# Reading a nanobody interface on superoxide dismutase

The target, superoxide dismutase from Lactobacillales: MSFQVYQIDGFDEPWWFEDDWHEHVVAVQTADSLEEAARIFQGESLKLQGLFPKTRSRVEGMRAFWQPGETDWCEPCANDEQVYHSLVLYENQQALSETRVNELTSILDNINHRSSGKNHLKGEG

The starting nanobody (VHH): QLQLVESGGGLVQAGGSMRLSCAASRNIANFKMGWHRQAPGKQRELVAKIYGERISYADSVKGRFTISRDNTKNTVYLQMNSLKVEDTAVYYCAADDDTTDESYWGQGTQVTVSS

A model of the two together, with the target as the first chain:
């Protein structure tokens, strides 16, 4: 099995993607394990957080980044629409199952916990 | 705060029809609204989306399902026709407003299609 971290640009956040999302991929990185993919996803997320003032996530492994007012003409909308730069972690080129999302949450919590350098030492006065 | 309450689910025979409703506790005119579904063992997937006049559907439901919105009733509908056993799932209403940074899910309504 393989995992992909895609960067996808468009007029929708990743939880609203239609079946044609492949047509909008701007970058991809592949990993052989969920843990490796999670580290890639976290690293790319930090880079995008440095470029864009707004970010939102509704599901672990899906994150949108945007600059308010970055719009483009959306022909089917007949309107200028906000552009979103999205990062997704997929398994075998598909959105993660709920079980995989739960595993990813645990992995990301561990990565963030280690990065913070926190030790839970029992301190008593 | 926005509450989303789905209703209309239940048991239906294959080939039948069913309409789901998603009632919102306040005005939804500026929200991206839609329906997702999750079958046992499967990922949650987009079924239908409505935002202003833009409507889209998953390929698996095109021609069979219709999403609509009545802003005077703060309600979004999903009309499901020609139902198949593979449409069996919990259906969730979703709402996003990116200008206010708001996002909501309903608790879901079960649709079971029997052969």
């Amino acid at each position: 099995m393989s995992f992909q971290v895609y960067q996808i640009d468009g007029f929708d956040e990743p939880w609203w993607f239609e079946d044609d999302w492949h047509e909008h991929v701007v970058a991809v990185q592949t990993a052989d394990s969920l843990e490796e993919a999670a580290r890639i996803f976290q690293g790319e997320s930090l880079k995008l957080q440095g470029l864009f003032p707004k970010t939102r996530s509704r599901v672990e492994g899906m994150r949108a980044f945007w600059q308010p007012g970055e719009t483009d003409w959306c022909e089917p909308c007949a309107n200028d629409e906000q552009v979103y730069h999205s990062l997704v972690l997929y398994e075998n080129q598909q959105a993660l199952s709920e079980t995989r999302v739960n595993e990813l949450t645990s992995i990301l919590d561990n990565i963030n916990h280690r990065s913070s350098g926190k030790n839970h030492l029992k301190g008593e006065g | 705060q926005l509450q989303l309450v789905e209703s209309g689910g239940g048991l239906v025979q294959a080939g039948g029809s069913m309409r789901l409703s998603c009632a919102a506790s306040r005005n939804i005119a500026n929200f991206k609204m839609g329906w997702h579904r999750q079958a046992p063992g499967k990922q949650r997937e987009l079924v239908a989306k409505i935002y202003g006049e833009r409507i889209s559907y998953a390929d698996s439901v095109k021609g069979r399902f219709t999403i609509s919105r009545d802003n005077t009733k703060n309600t979004v509908y999903l009309q499901m026709n020609s139902l198949k056993v593979e449409d069996t799932a919990v259906y969730y209403c979703a709402a996003d407003d990116d200008t206010t940074d708001e996002s909501y899910w309903g608790q879901g309504t079960q649709v079971t299609v029997s052969s």

Numbering runs sequentially along each chain, without an antibody scheme. The site on the target comprised an aromatic pair (Trp15, Trp16), acidic loop residues (Asp12, Glu13, Glu18, Asp19) and a basic stretch (Lys54, Arg56, Arg58), with Trp66, Gln82 and Tyr84 on nearby strands. The nanobody's CDR1 and CDR2 faced the acidic side, while CDR3 reached toward the basic one. All structures and binding effects here, however plausible, were computed rather than measured.

## The charged rim of the site

D96V and S103N, made on the starting design, ranked far lower. Binder Asp96 had hydrogen-bonded to target Trp15 and Trp16 and formed a salt bridge with target Arg58, which binder Ser103 also hydrogen-bonded. Valine can make none of those side-chain bonds, a plausible reason why no dependable pose emerged. The starting design remained the current lead.

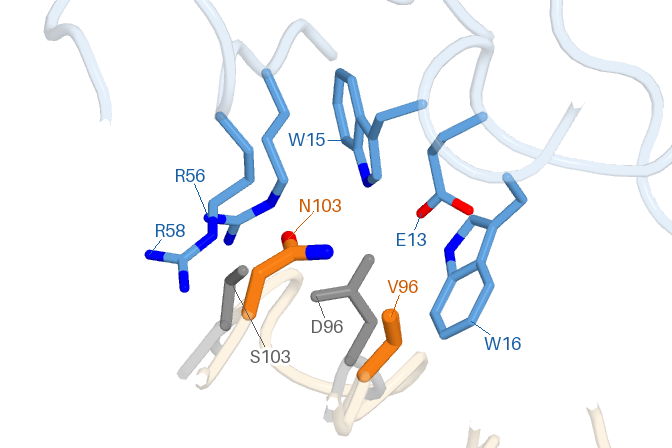
D96V and S103N near target Trp15, Trp16 and Arg58, with old side chains in gray, new ones in orange and target residues in blue. In every panel, a dashed line is a polar contact in that particular model; the discussion ignores those that don't recur across predictions.

With R54P, D101T and S103Y, predicted binding was greatly reduced. Binder Arg54 had paired with target Asp12, and binder Asp101 with target Arg56, so complementary charges disappeared on both sides of the site. Proline may also have strained CDR2, but the placement was too uncertain to tell.

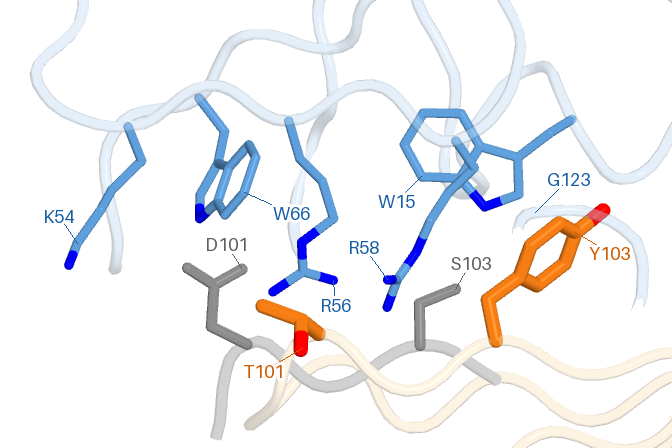
S103Y and D101T beside target Lys54, Arg56, Arg58 and Trp66.

The design carrying Y51S, R54K and S103E scored far below the current lead. Binder Tyr51 had only grazed target Glu81, lysine kept the charge at position 54, and glutamate might have suited target Arg58. The old contacts do not explain so large a drop, and no reliable new ones were available.

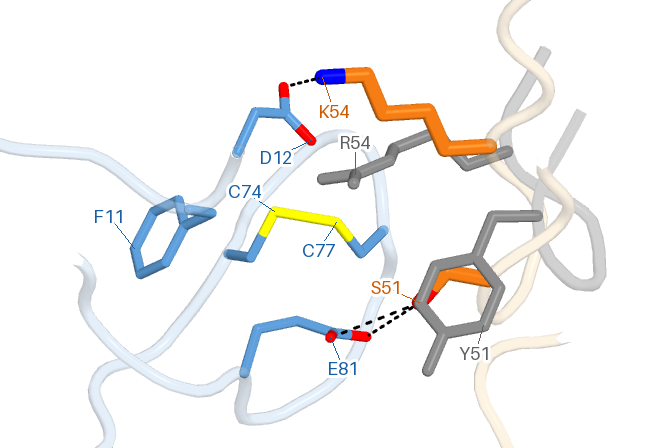
R54K and Y51S with target Asp12, Cys77 and Glu81.

K49V plus S103Y made the nanobody much less likely to bind, by the model. Binder Lys49 had bridged to target Asp12 and Glu18 while lying against Trp16. Lysine suits such a spot, offering a hydrocarbon stem to the ring and a charged tip to the acids. Valine lacks both the reach and the charge, although the tyrosine could also have contributed to the unresolved pose.

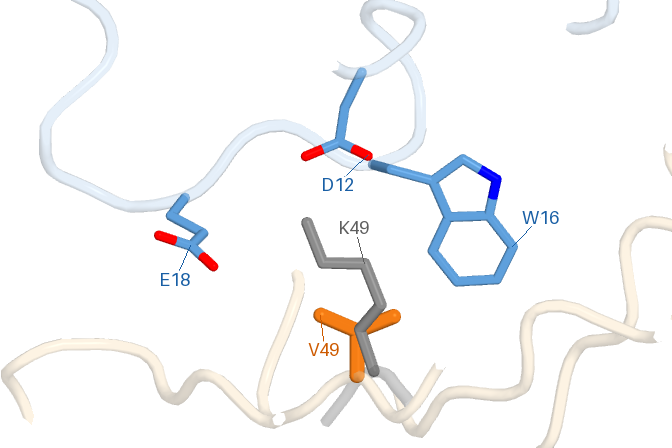
K49V among target Asp12, Trp16 and Glu18.

## Around target Trp16

K32V and G34W were predicted to impair binding severely. Binder Lys32 had resembled Lys49, resting on target Trp16 and pairing with Asp12 and Glu13. Binder Gly34 sat at the edge of the same tryptophan, where an added indole may not fit. Lost charge and crowding are both possible causes, and the model could not place this design with confidence.

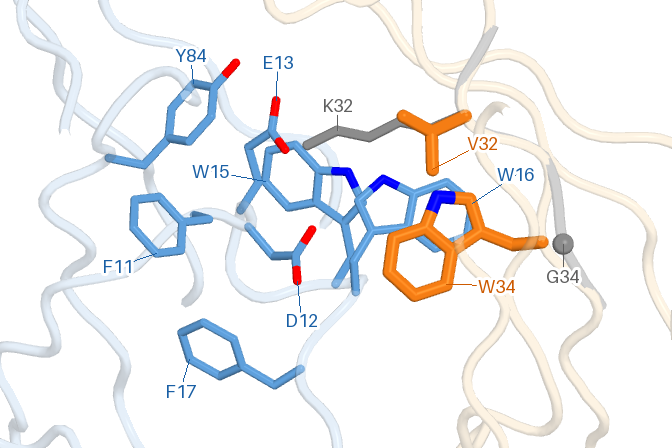
K32V and G34W laid onto the earlier pose, near target Asp12, Glu13 and Trp16.

R54L, A94R and D97E together left predicted binding about unchanged. Binder Leu54 gave up the salt bridge to target Asp12, while Arg94 lay against target Trp15 as well as Trp16, and binder Glu97 bonded through its backbone to target Arg58. Elsewhere, binder Lys32 lost target Glu13 and binder His36 lost its bond to the Trp15 backbone. Gains and losses may have cancelled, and the changes were not kept.

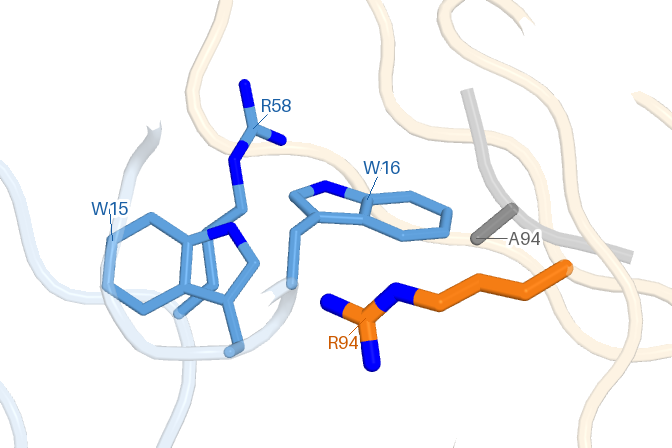
A94R next to target Trp15, Trp16 and Arg58.

Introducing M33W and E102W gave a design that ranked far lower. Binder Met33 had been only marginally in contact with target Trp16, as had binder Glu102 with target Arg56 and Arg58. No clear pose resulted, and those contacts explain little. Position 33 probably points into the nanobody core, where tryptophan could disturb the fold.

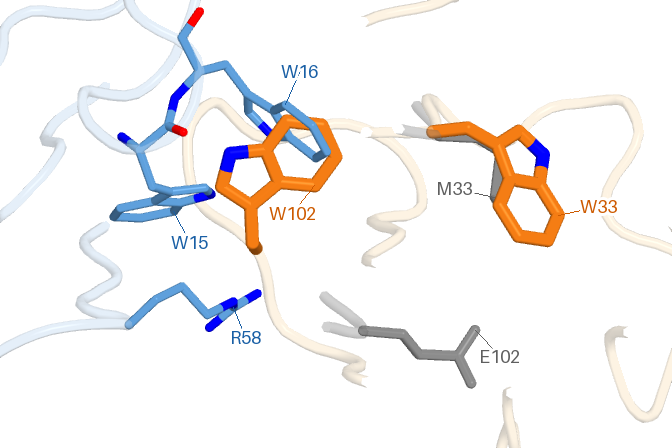
E102W and M33W superimposed on the earlier pose, with target Trp15, Trp16 and Arg58.

S56K with D98V scored below the current lead. Binder Ser56 had hydrogen-bonded to target Glu18, and binder Asp98 had engaged target Arg56 and Tyr84. A lysine near Glu18 looks attractive on charge alone, yet the complex was not confidently modelled, and the effects of the two changes could not be separated.

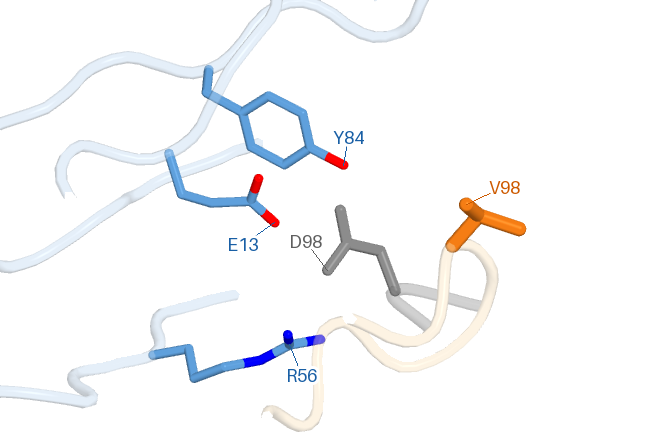
D98V laid onto the earlier pose beside target Glu13, Arg56 and Tyr84.

Predicted binding fell sharply with K32L, G34Y and D96T. All three binder positions bordered target Trp16. The changes removed the charges that had paired with target Asp12, Glu13 and Arg58, and put a ring where glycine had left space. Any of these might account for the lack of a settled pose.

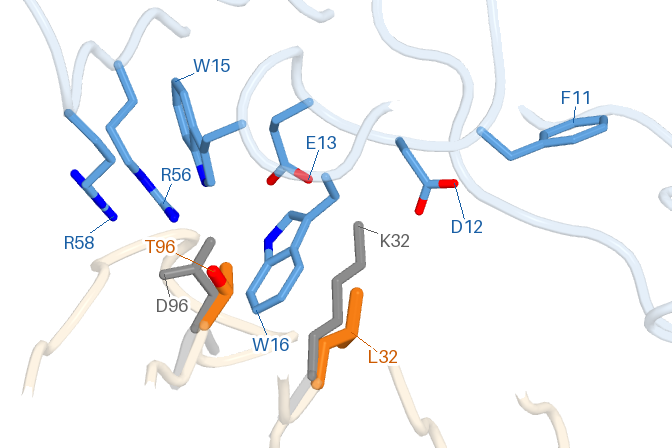
D96T and K32L overlaid on the earlier pose, around target Asp12, Glu13, Trp16 and Arg58.

## Facing target Glu18, Asp19 and Arg58

S56A and S103N ranked about level with the current lead and were not carried forward. Binder Ala56 still touched target Glu18 without the hydrogen bond, and binder Asn103 reproduced serine's contacts with target Arg58. The serine hydroxyl at 56 therefore seemed dispensable. Tolerance of S103N here also points to D96V as the likelier cause of their earlier joint drop.

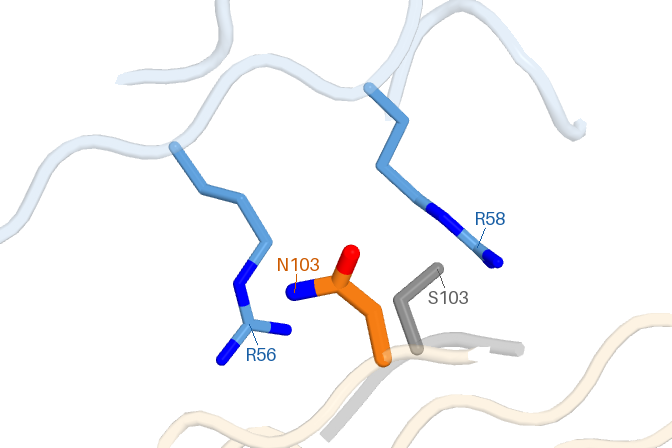
S103N alongside target Arg56 and Arg58.

S56Y and D98P were predicted to improve binding, and this design became the current lead. Binder Tyr56 lay against target Glu18 and reached on to hydrogen-bond with both the backbone and side chain of Asp19. Binder Lys49 also settled against Glu18. Binder Pro98 gave up aspartate's bonds to target Arg56 and Tyr84, but no longer put a negative charge near target Glu13. Tyrosine's reach, relief of that repulsion, or both could explain the gain.

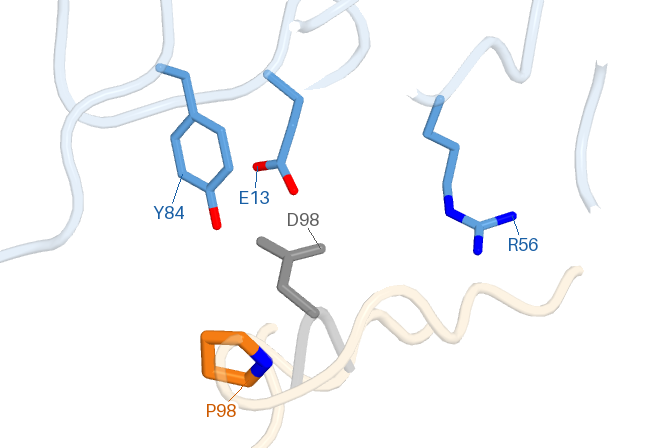
D98P with target Glu13, Arg56 and Tyr84.

On that new background, A58N and S103W scored far lower. Binder Asn58 only brushed target Asp19, as alanine had. Binder Trp103 spread across target Trp15, Trp16 and Arg58, but the pose shifted, and binder His36, Lys49 and Asp96 lost hydrogen bonds to the target's tryptophan pair. The large ring may have gained its packing by displacing the centre of the interface.

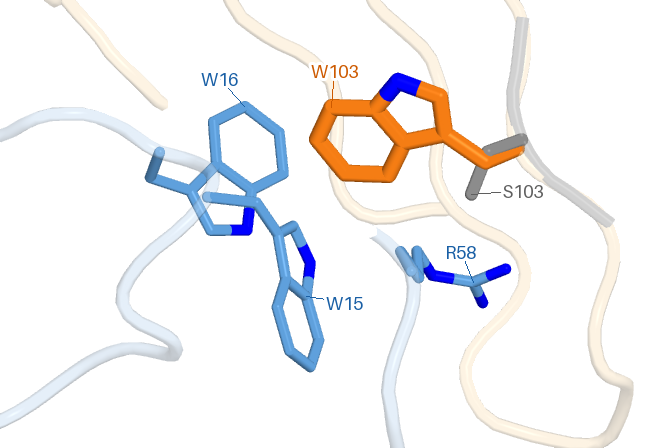
S103W by target Trp15, Trp16 and Arg58, with the old binder laid onto the new pose.

## CDR3 and the target's strands

Predicted binding was essentially the same after E53Q and D101T, so the current lead stood. Binder position 53 had no stable contact in either form. Binder Thr101 lost aspartate's salt bridges to target Lys54 and Arg56, but kept the backbone bond to Arg56, added a side-chain bond to it and touched target Trp66. Although binder Asp96 and Tyr104 shed hydrogen bonds elsewhere, a charge at 101 appeared optional.

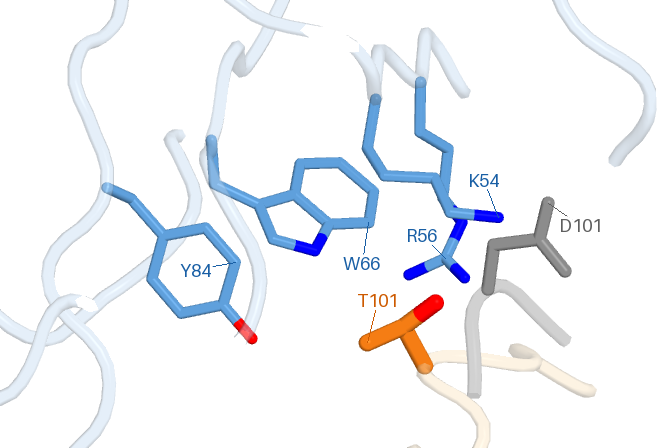
D101T amid target Lys54, Arg56, Trp66 and Tyr84.

Combining Y51W, P98V and D101I made the design less likely to bind, by the model. Binder Trp51 remained at the fringe of target Glu81, and binder Val98 found no lasting partner. Binder Ile101 traded the salt bridges for packing against target Trp66, Gln82 and Tyr84. Meanwhile binder Lys32 lost its bridge to target Glu13 and binder Asp96 its bond to target Trp15, so the added hydrophobic contact may not have covered the polar losses.

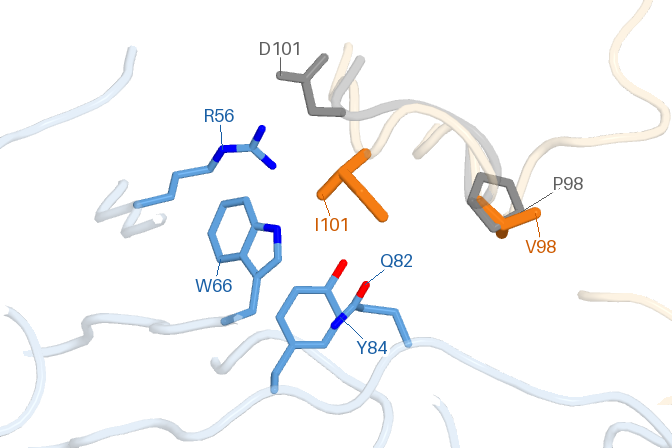
D101I and P98V near target Arg56, Trp66, Gln82 and Tyr84, with the old binder laid onto the new pose.

Y56L, D101P and S103I ranked far below the current lead. Leucine could not supply binder Tyr56's hydrogen bonds to target Asp19. Proline removed both the charge and the backbone NH at a position bonded to target Arg56, and isoleucine put a branched group beside target Arg58. Without a trustworthy pose, these remain only candidate causes.

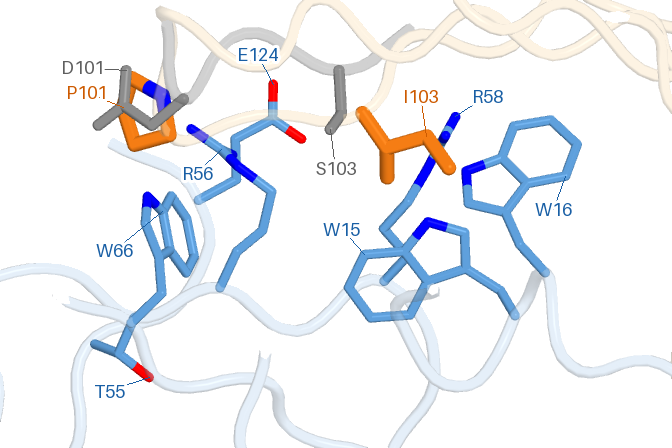
D101P and S103I placed on the earlier pose, with target Trp15, Arg56, Arg58 and Trp66.

P98V, T100E and D101T scored above the current lead and were all carried forward. Binder Val98 packed against target Trp66 and Gln82 and made a backbone hydrogen bond to Trp66. Binder Glu100 bonded through its backbone to target Arg56, where threonine had made no steady contact, and binder Thr101 rested on target Lys54. Binder Asp96 gained a salt bridge to Arg56 as the one from position 101 disappeared, and the backbone of binder Ala95 bonded to target Arg58.

So much backbone involvement suggests that CDR3 had reseated along the target's strands. Val98 and Thr101 had each appeared in designs that brought no gain, so the benefit probably depended on the combination. T100E was never tested alone.

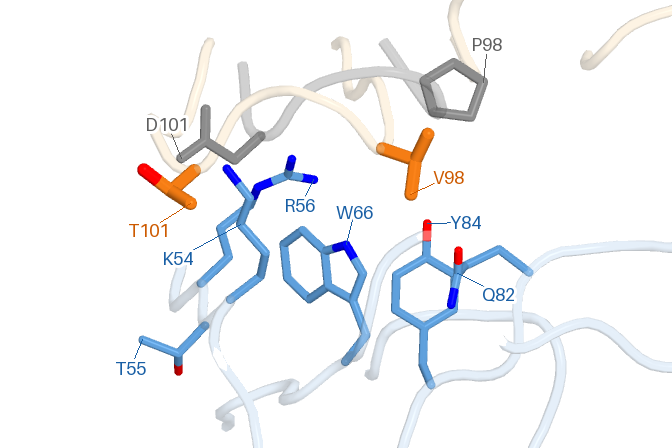
D101T and P98V facing target Lys54, Arg56, Trp66 and Gln82.

T99H and T101S reduced predicted binding. Binder His99 lost threonine's faint contact with target Lys54, while binder Ser101 exchanged packing on Lys54 for a backbone bond to target Arg56. Binder Val98, though unchanged, came away from target Trp66 and Gln82, suggesting that its fit relied on its neighbours in the loop.

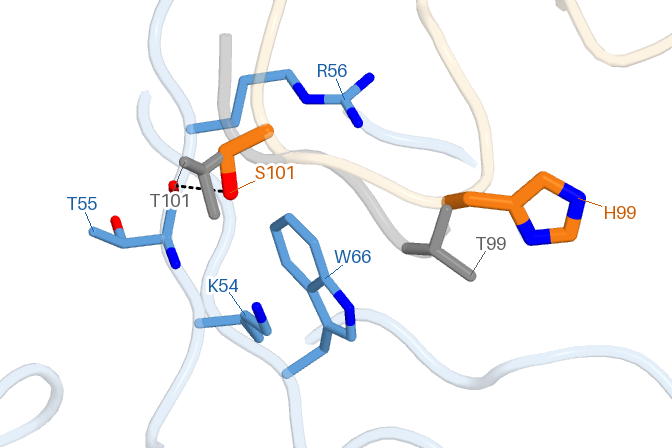
T101S and T99H beside target Lys54, Thr55, Arg56 and Trp66.

The design with D96T, E100Y and Y104E ranked lower than the current lead. Binder Thr96 hydrogen-bonded to target Glu13 and Trp16 but could not replace the salt bridges to Arg56 and Arg58. Backbone bonds from binder positions 95, 97, 100 and 104 to those arginines also vanished. New contacts from binder Tyr51 and Ser103 apparently did not compensate.

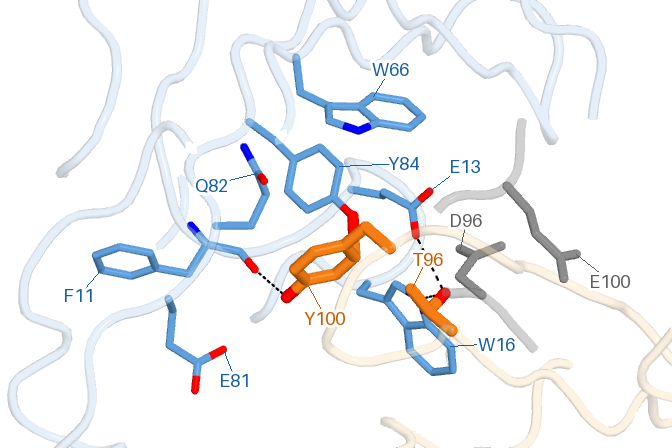
D96T and E100Y with target Glu13, Trp16, Trp66 and Tyr84.

## The interface as a whole

The best design overall carried S56Y, D98V, T100E and D101T: QLQLVESGGGLVQAGGSMRLSCAASRNIANFKMGWHRQAPGKQRELVAKIYGERIYYADSVKGRFTISRDNTKNTVYLQMNSLKVEDTAVYYCAADDVTETESYWGQGTQVTVSS

It ranked far higher than the start, with moderate confidence in its predicted interface.

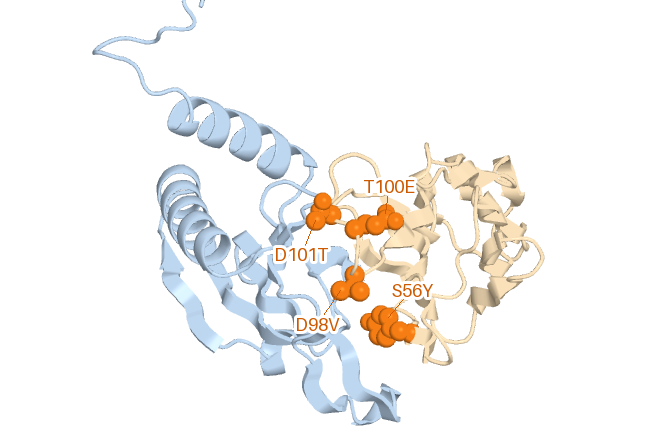
The whole final complex, with the target in pale blue, the binder in pale orange and side chains that differ from the start as orange spheres.

The predictions favor a binder that surrounds target Trp16 and matches the charges on either side. That means lysines at binder positions 32 and 49 for the acidic loops, aspartate at 96 for the tryptophans and arginines, and His36, Leu46 and Ala94 against the ring. At the edges, they favor binder Tyr56 reaching target Asp19, and Val98, Glu100 and Thr101 as a set, with the CDR3 backbone bonded to target Arg56, Arg58 and Trp66.

They disfavor designs with hydrophobic replacements at binder positions 32, 49 or 96, aromatic rings at 34, or bulky residues at 103, where serine and asparagine were tolerated. Because every design combined changes, these preferences are inferences, but added packing generally did not pay when the polar contacts around target Trp16 were lost with it.